Client: What surface of the target does this minibinder cover?

Consultant: It covers a patch of loops, mixing hydrophobic, polar and charged residues, on the putative acetyltransferase EpsM from Bacteroidota. The structures and binding changes alike come from computed assessments of predicted interfaces, not from measurement.

Client: Here is the target, possibly one domain of the protein: MRTSYVIYGAGGHATVVADLIKLQGGKVEAFFNDQLKDDKSALVRPYEEILHSESRLIIGIGNNVVREKIAGRVKHKFGTLIHPSAYVAEDVELGEGTVILANAVVQSKACIGKHVIINAGVCVDHDAVINDFVLVYPNAYIGGGSILEKGVLINPGAIILRNVVVKEGSEIPPLSVVK

And the starting binder: YFQPEPAEAAVLREFLAEHRRLRREHGPDAASSLSVMTRLFLEGVRERRRSGSPSTAPLRDALERFRRLAR

What do P4V/L16Y do?

Consultant: These swaps sit in the binder's opening loop and first helix. The starting design has no reliable placement on the target, so its contacts are unknown. The pair is predicted to be neutral and is not kept. Binder Val4 rests against target Asn163, with a hydrogen bond between their backbones. Tyr16 bonds to the backbone of target Lys109 and touches Lys109, Cys111 and Asp127, yet these contacts bring no clear gain.

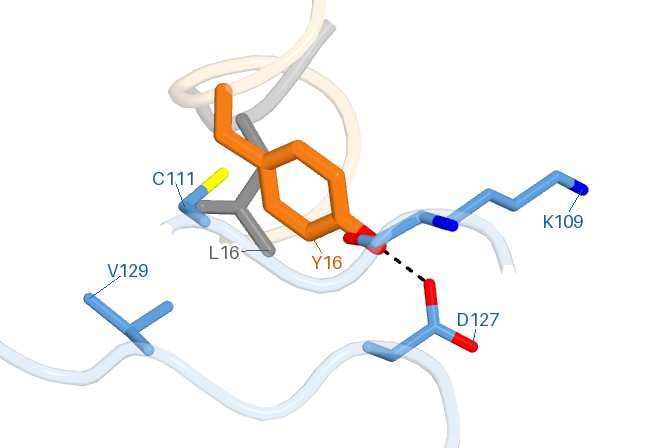
L16Y is shown with the old side chain gray, the new one orange, and target Lys109, Cys111, Asp127 and Val129 blue. These views use one predicted model apiece and draw its polar contacts as dashes; some don't hold up in repeat predictions, and the text doesn't count them.

Client: How about R20A/R23G/D29E/L34M?

Consultant: This candidate removes two arginines from the first helix and alters the following loop and second helix. Predicted binding is weaker. Glycine may loosen the helix, but there is no dependable interface to inspect.

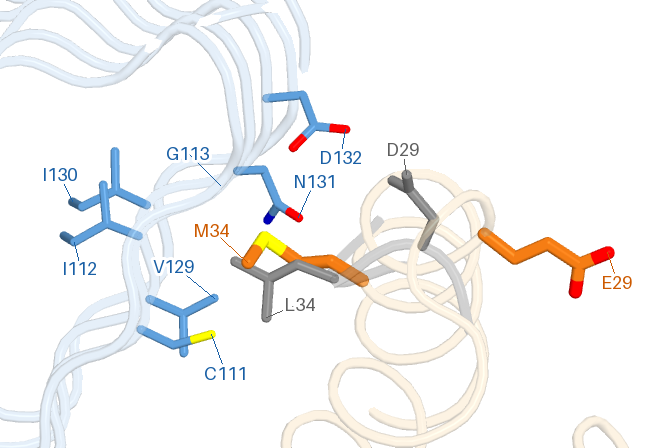
L34M and D29E appear with target Cys111, Val129, Asn131 and Asp132.

Client: And Y1I/F2G/Q3Y/L34M?

Consultant: Rewriting the start of the opening loop, with the same second-helix methionine, is inferior by the score. The binder's position remains uncertain, so contacts offer no explanation.

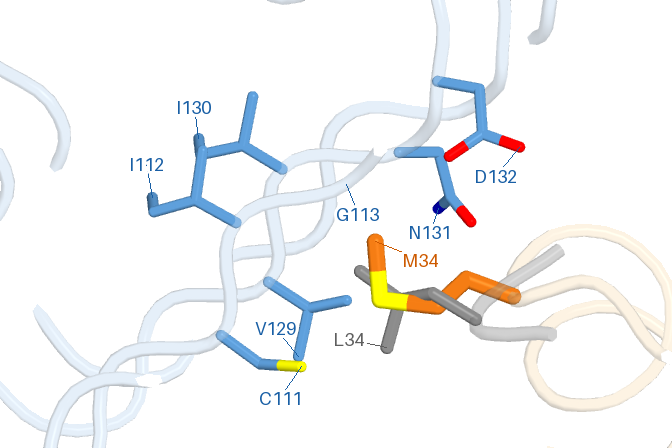
L34M is drawn with target Cys111, Gly113, Val129 and Asn131.

Client: What about Y1F/L16F/R23Y/F41Y?

Consultant: These aromatic swaps span the opening loop and first two helices. They are predicted to diminish binding, again without a trustworthy arrangement to show why.

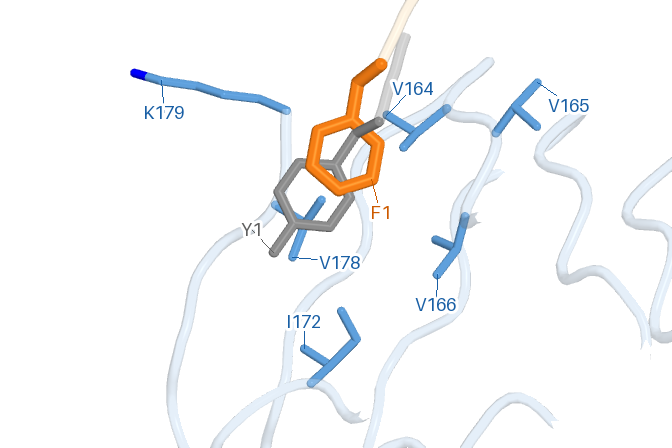
Y1F appears with target Val164, Val166 and Val178.

Client: What happens with Y1R/R24K/R39K/L42Y?

Consultant: The binder's tip becomes arginine, each of the first two helices trades an arginine for lysine, and the second gains a tyrosine. The set is predicted to be deleterious, and its placement is unresolved. The starting design remains the parent sequence.

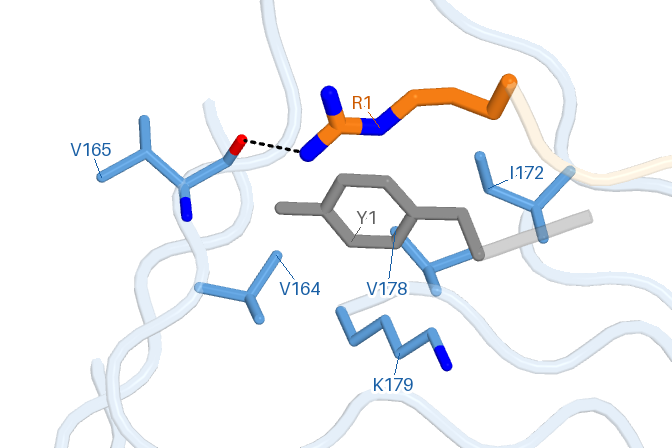
Y1R is shown with target Val164, Ile172 and Val178, the old binder overlaid on the new pose.

Client: And L34P/S35V?

Consultant: Both sit at the start of the second helix, with no established contacts beforehand. Predicted binding is stronger, and this becomes the parent sequence. Binder Pro34 nestles against target Cys111, Gly113, Val129 and Asn131. Val35 touches Asn131 and Asp132 and makes a backbone hydrogen bond to Asn131. Proline suits a helix's first turn and may hold this one against the loops, though neither swap is tested alone.

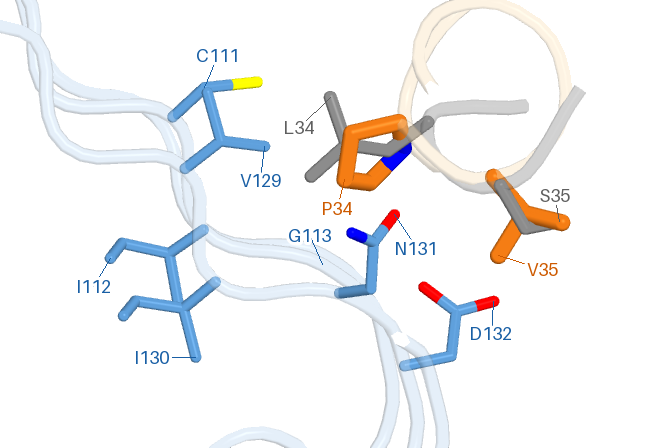
L34P and S35V appear with target Cys111, Gly113, Val129, Asn131 and Asp132.

Client: What does F2G/P28E/P34R/L42E do to that parent?

Consultant: Besides replacing Pro34, it removes binder Phe2, which touches target Val165 and pairs with its backbone, and Leu42, which meets Glu149 and Val165. Loop residue Pro28 has no lasting contact. The candidate is predicted to destabilize the complex greatly. It has no reliable placement, perhaps because hydrophobic packing is lost and Glu42 would face the target's acidic Glu149.

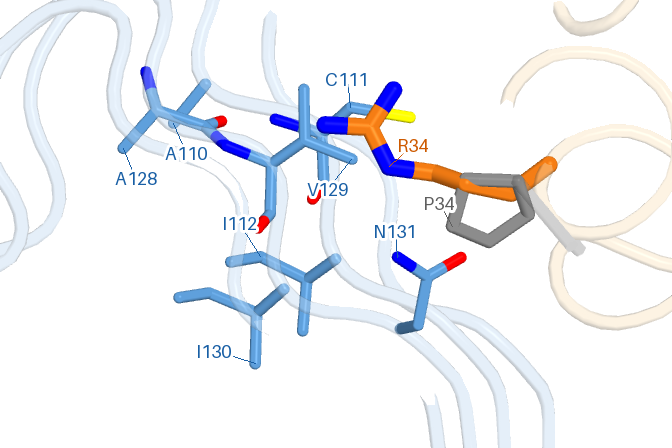
P34R is overlaid on the earlier design's pose, with target Cys111, Val129 and Asn131.

Client: How does Y1R/L12A/L16M/H19S fare?

Consultant: Binder Tyr1 lies against target Val164 and Val178. Along the first helix, Leu12 meets target Ile147, Leu16 meets Asp127 and Val129, and His19 meets Cys111. Predicted binding is far weaker. No clear interface remains, plausibly because several packing groups change together.

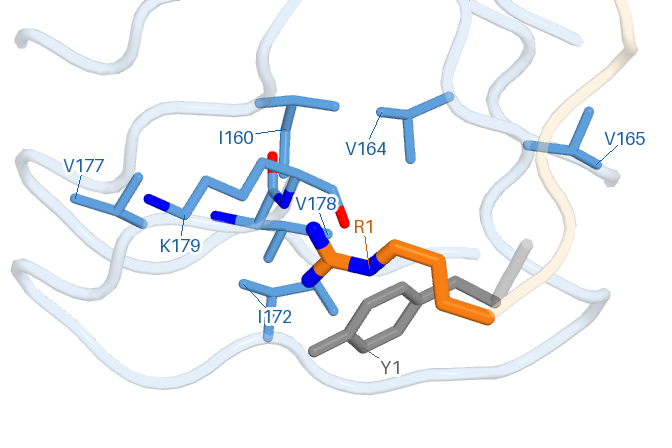
Y1R is overlaid on the earlier design's pose, with target Val164, Ile172 and Val178.

Client: And H19R alone?

Consultant: Replacing the histidine that touches target Cys111 is predicted to be neutral, so the parent sequence stays. Arg19 still touches Cys111, suggesting either side chain serves. Elsewhere, binder Gln3 loses target Asn163, and one like-charge pairing replaces another: binder Arg20 nears target Lys109 as binder Asp29 leaves target Glu96.

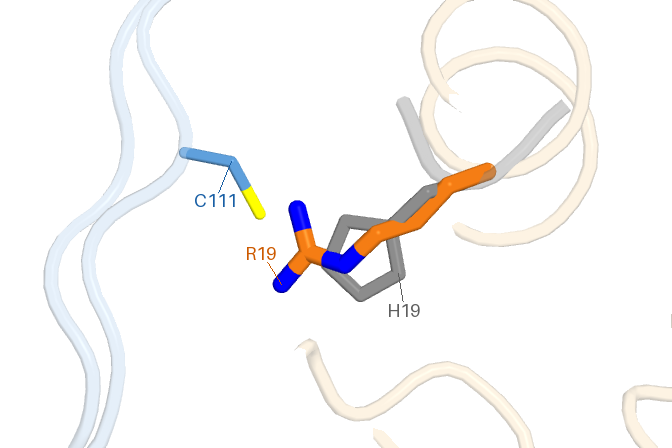
H19R is drawn with target Cys111.

Client: What about F2M/L12M/T38Q/L42E?

Consultant: Binder Phe2, Leu12 and Leu42 together cover target Val165, Ile147 and Glu149, while Thr38, in the second helix, hydrogen-bonds to Asn131. This candidate is far inferior by the score and cannot be placed reliably. Charge repulsion from L42E is again a suspect, but the other swaps could matter as much.

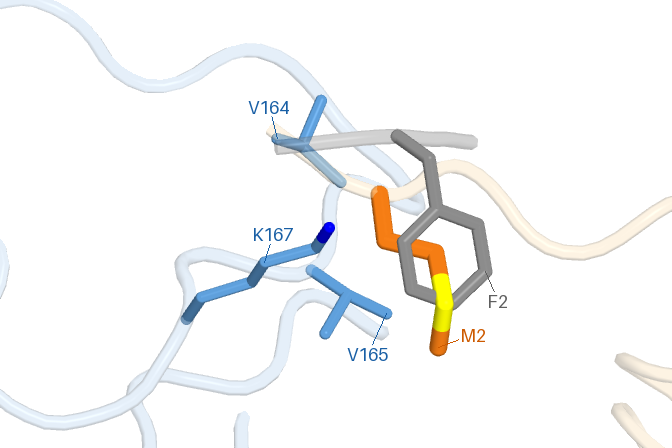
F2M is overlaid on the earlier design's pose, with target Val164, Val165 and Lys167.

Client: And P4L?

Consultant: Binder Pro4 rests on target Val165. The swap is predicted to boost binding greatly and joins the parent sequence. Leu4 keeps that contact, touches Asn163 and hydrogen-bonds to it backbone to backbone. Binder Leu12 also reaches target Gly145, Arg13 reaches Asp127, and Asp29 leaves Glu96.

Leucine has the backbone NH that proline lacks, which probably permits the pairing. However, Val4 makes the same bond without a gain, alongside L16Y in the starting design, so side-chain shape or the surrounding interface probably matters too.

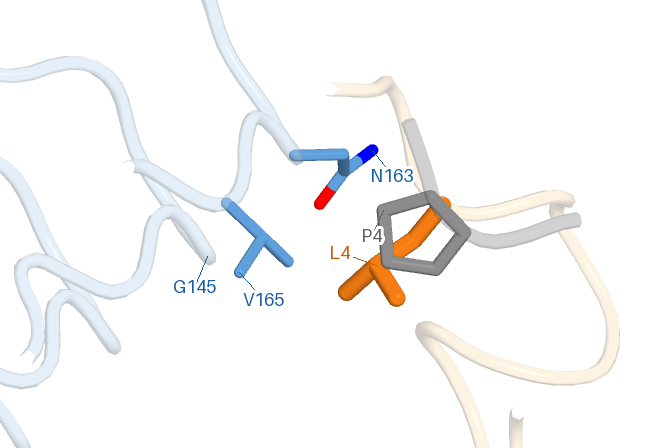
P4L appears with target Gly145, Asn163 and Val165.

Client: What do E5D/P54G change?

Consultant: Both are binder loop positions without a persistent target contact. Predicted binding is essentially unchanged, and the swaps are dropped. The replacements also stay off the target, which likely explains the result, although binder Asp29 again nears target Glu96.

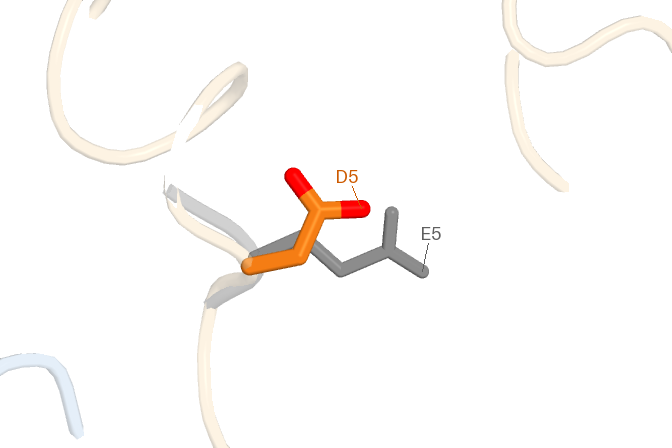
E5D is shown with no target residue near enough to draw.

Client: How about L12F/L16A/V35N/A62G?

Consultant: Binder Leu12 touches target Gly145 and Ile147; Leu16 spans Cys111, Asp127 and Val129; Val35 meets Asn131 and Asp132. Ala62, in the third helix, has no regular partner. The set is predicted to be deleterious. Phe12 meets Val129 and Ile147, while Ala16 and Gly62 make no lasting contact. Asn35 keeps the backbone bond but trades packing for a hydrogen bond to Asp132. Binder Tyr1, Gln3 and Arg13 also lose contacts, so reduced packing may outweigh the new bond.

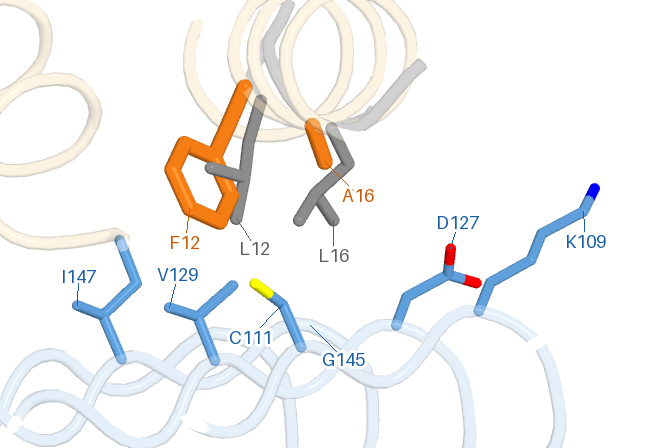
L12F and L16A appear with target Cys111, Asp127, Val129 and Ile147.

Client: And L12Y/P34H?

Consultant: These replace the same leucine and the proline seated against target Cys111, Gly113, Val129 and Asn131. Predicted binding is much weaker. Tyr12 adds Val129, while His34 bonds to Asp132 but loses Cys111 and Val129. The binder shifts, and its Tyr1, Gln3 and Arg13 again lose contacts. The larger rings may not fit the original arrangement.

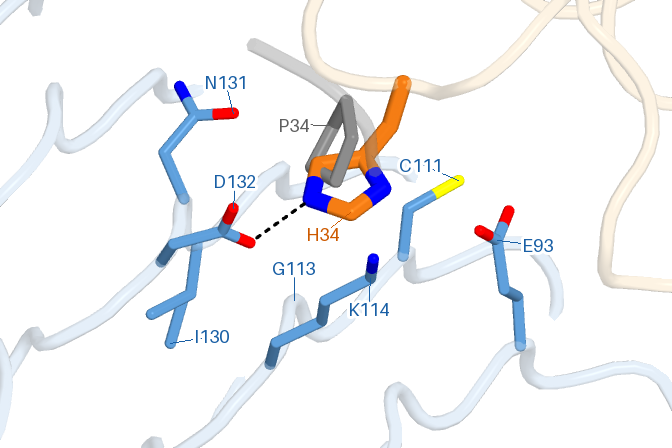
P34H is drawn with target Cys111, Gly113, Asn131 and Asp132.

Client: What about L16M/E18A/H19R/D61R?

Consultant: Binder Leu16 and His19 share target Cys111, with Leu16 also on Asp127 and Val129. Glu18 and Asp61, in the first and third helices, lack stable contacts. This candidate is superior by the score and becomes the parent sequence. Met16 keeps Asp127 and Val129, Arg19 keeps Cys111, and Ala18 and Arg61 stay unengaged. Binder Leu12 loses Gly145, and Arg13 loses Asp127. These contacts don't explain the gain, and no single swap can take credit.

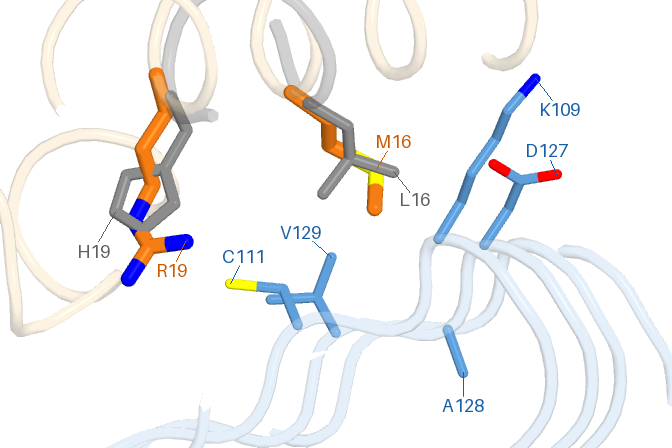
L16M and H19R appear with target Cys111, Asp127 and Val129.

Client: And R20E/V35A?

Consultant: Binder Arg20, in the first helix, only grazes target Lys109, while Val35 lies against Asn131 and Asp132. The pair is predicted to diminish binding sharply. Glu20 finds no lasting partner, and Ala35 keeps only the backbone bond. Binder Ser33 loses target Lys114 and Asp132, and Pro34 loses Gly113, although Arg23 gains Glu93. Valine's bulk may support this corner, but the charge reversal could also contribute.

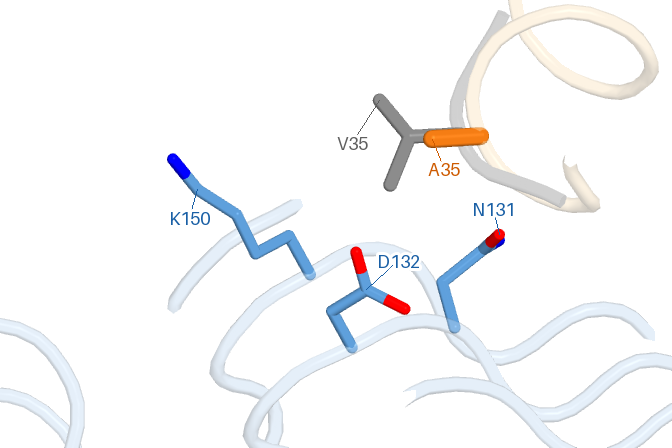
V35A is shown with target Asn131, Asp132 and Lys150.

Client: Which design comes out best?

Consultant: The one carrying P4L/L16M/E18A/H19R/L34P/S35V/D61R, with a confidently modelled interface and far stronger predicted binding than the start: YFQLEPAEAAVLREFMAARRRLRREHGPDAASSPVVMTRLFLEGVRERRRSGSPSTAPLRRALERFRRLAR

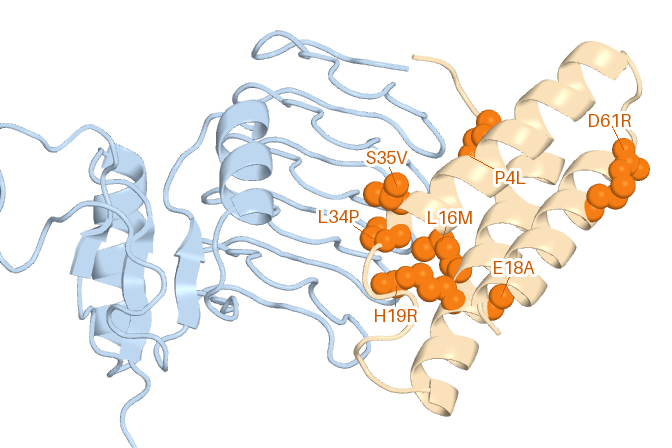
The final complex shows the target pale blue, the binder pale orange, and side chains that differ from the start as orange spheres.

Client: So what does this target want from a binder?

Consultant: The predictions favor an opening loop whose Phe2 and Leu4 pair with the backbone of target Val165 and Asn163, while Tyr1 covers Val166 and Val178. Leucine in place of proline at position 4 is the clearest single gain.

They also favor compact, nonpolar Pro34 and Val35 beside target Asn131, flanked by hydrogen bonds from binder Ser32, Ser33 and Thr38. Hydrophobic Leu12 and Phe41 cover target Ile147, Met16 and Met37 cover Val129, and Leu42 covers Val165. Binder Arg19 rests on target Cys111, and Arg23 forms a salt bridge with Glu93.

On evidence from combined swaps only, the predictions discourage bulky polar residues at binder position 34, alanine or asparagine at 35, glutamate at 42, alanine at 16, and replacing Tyr1, Phe2 or Leu12.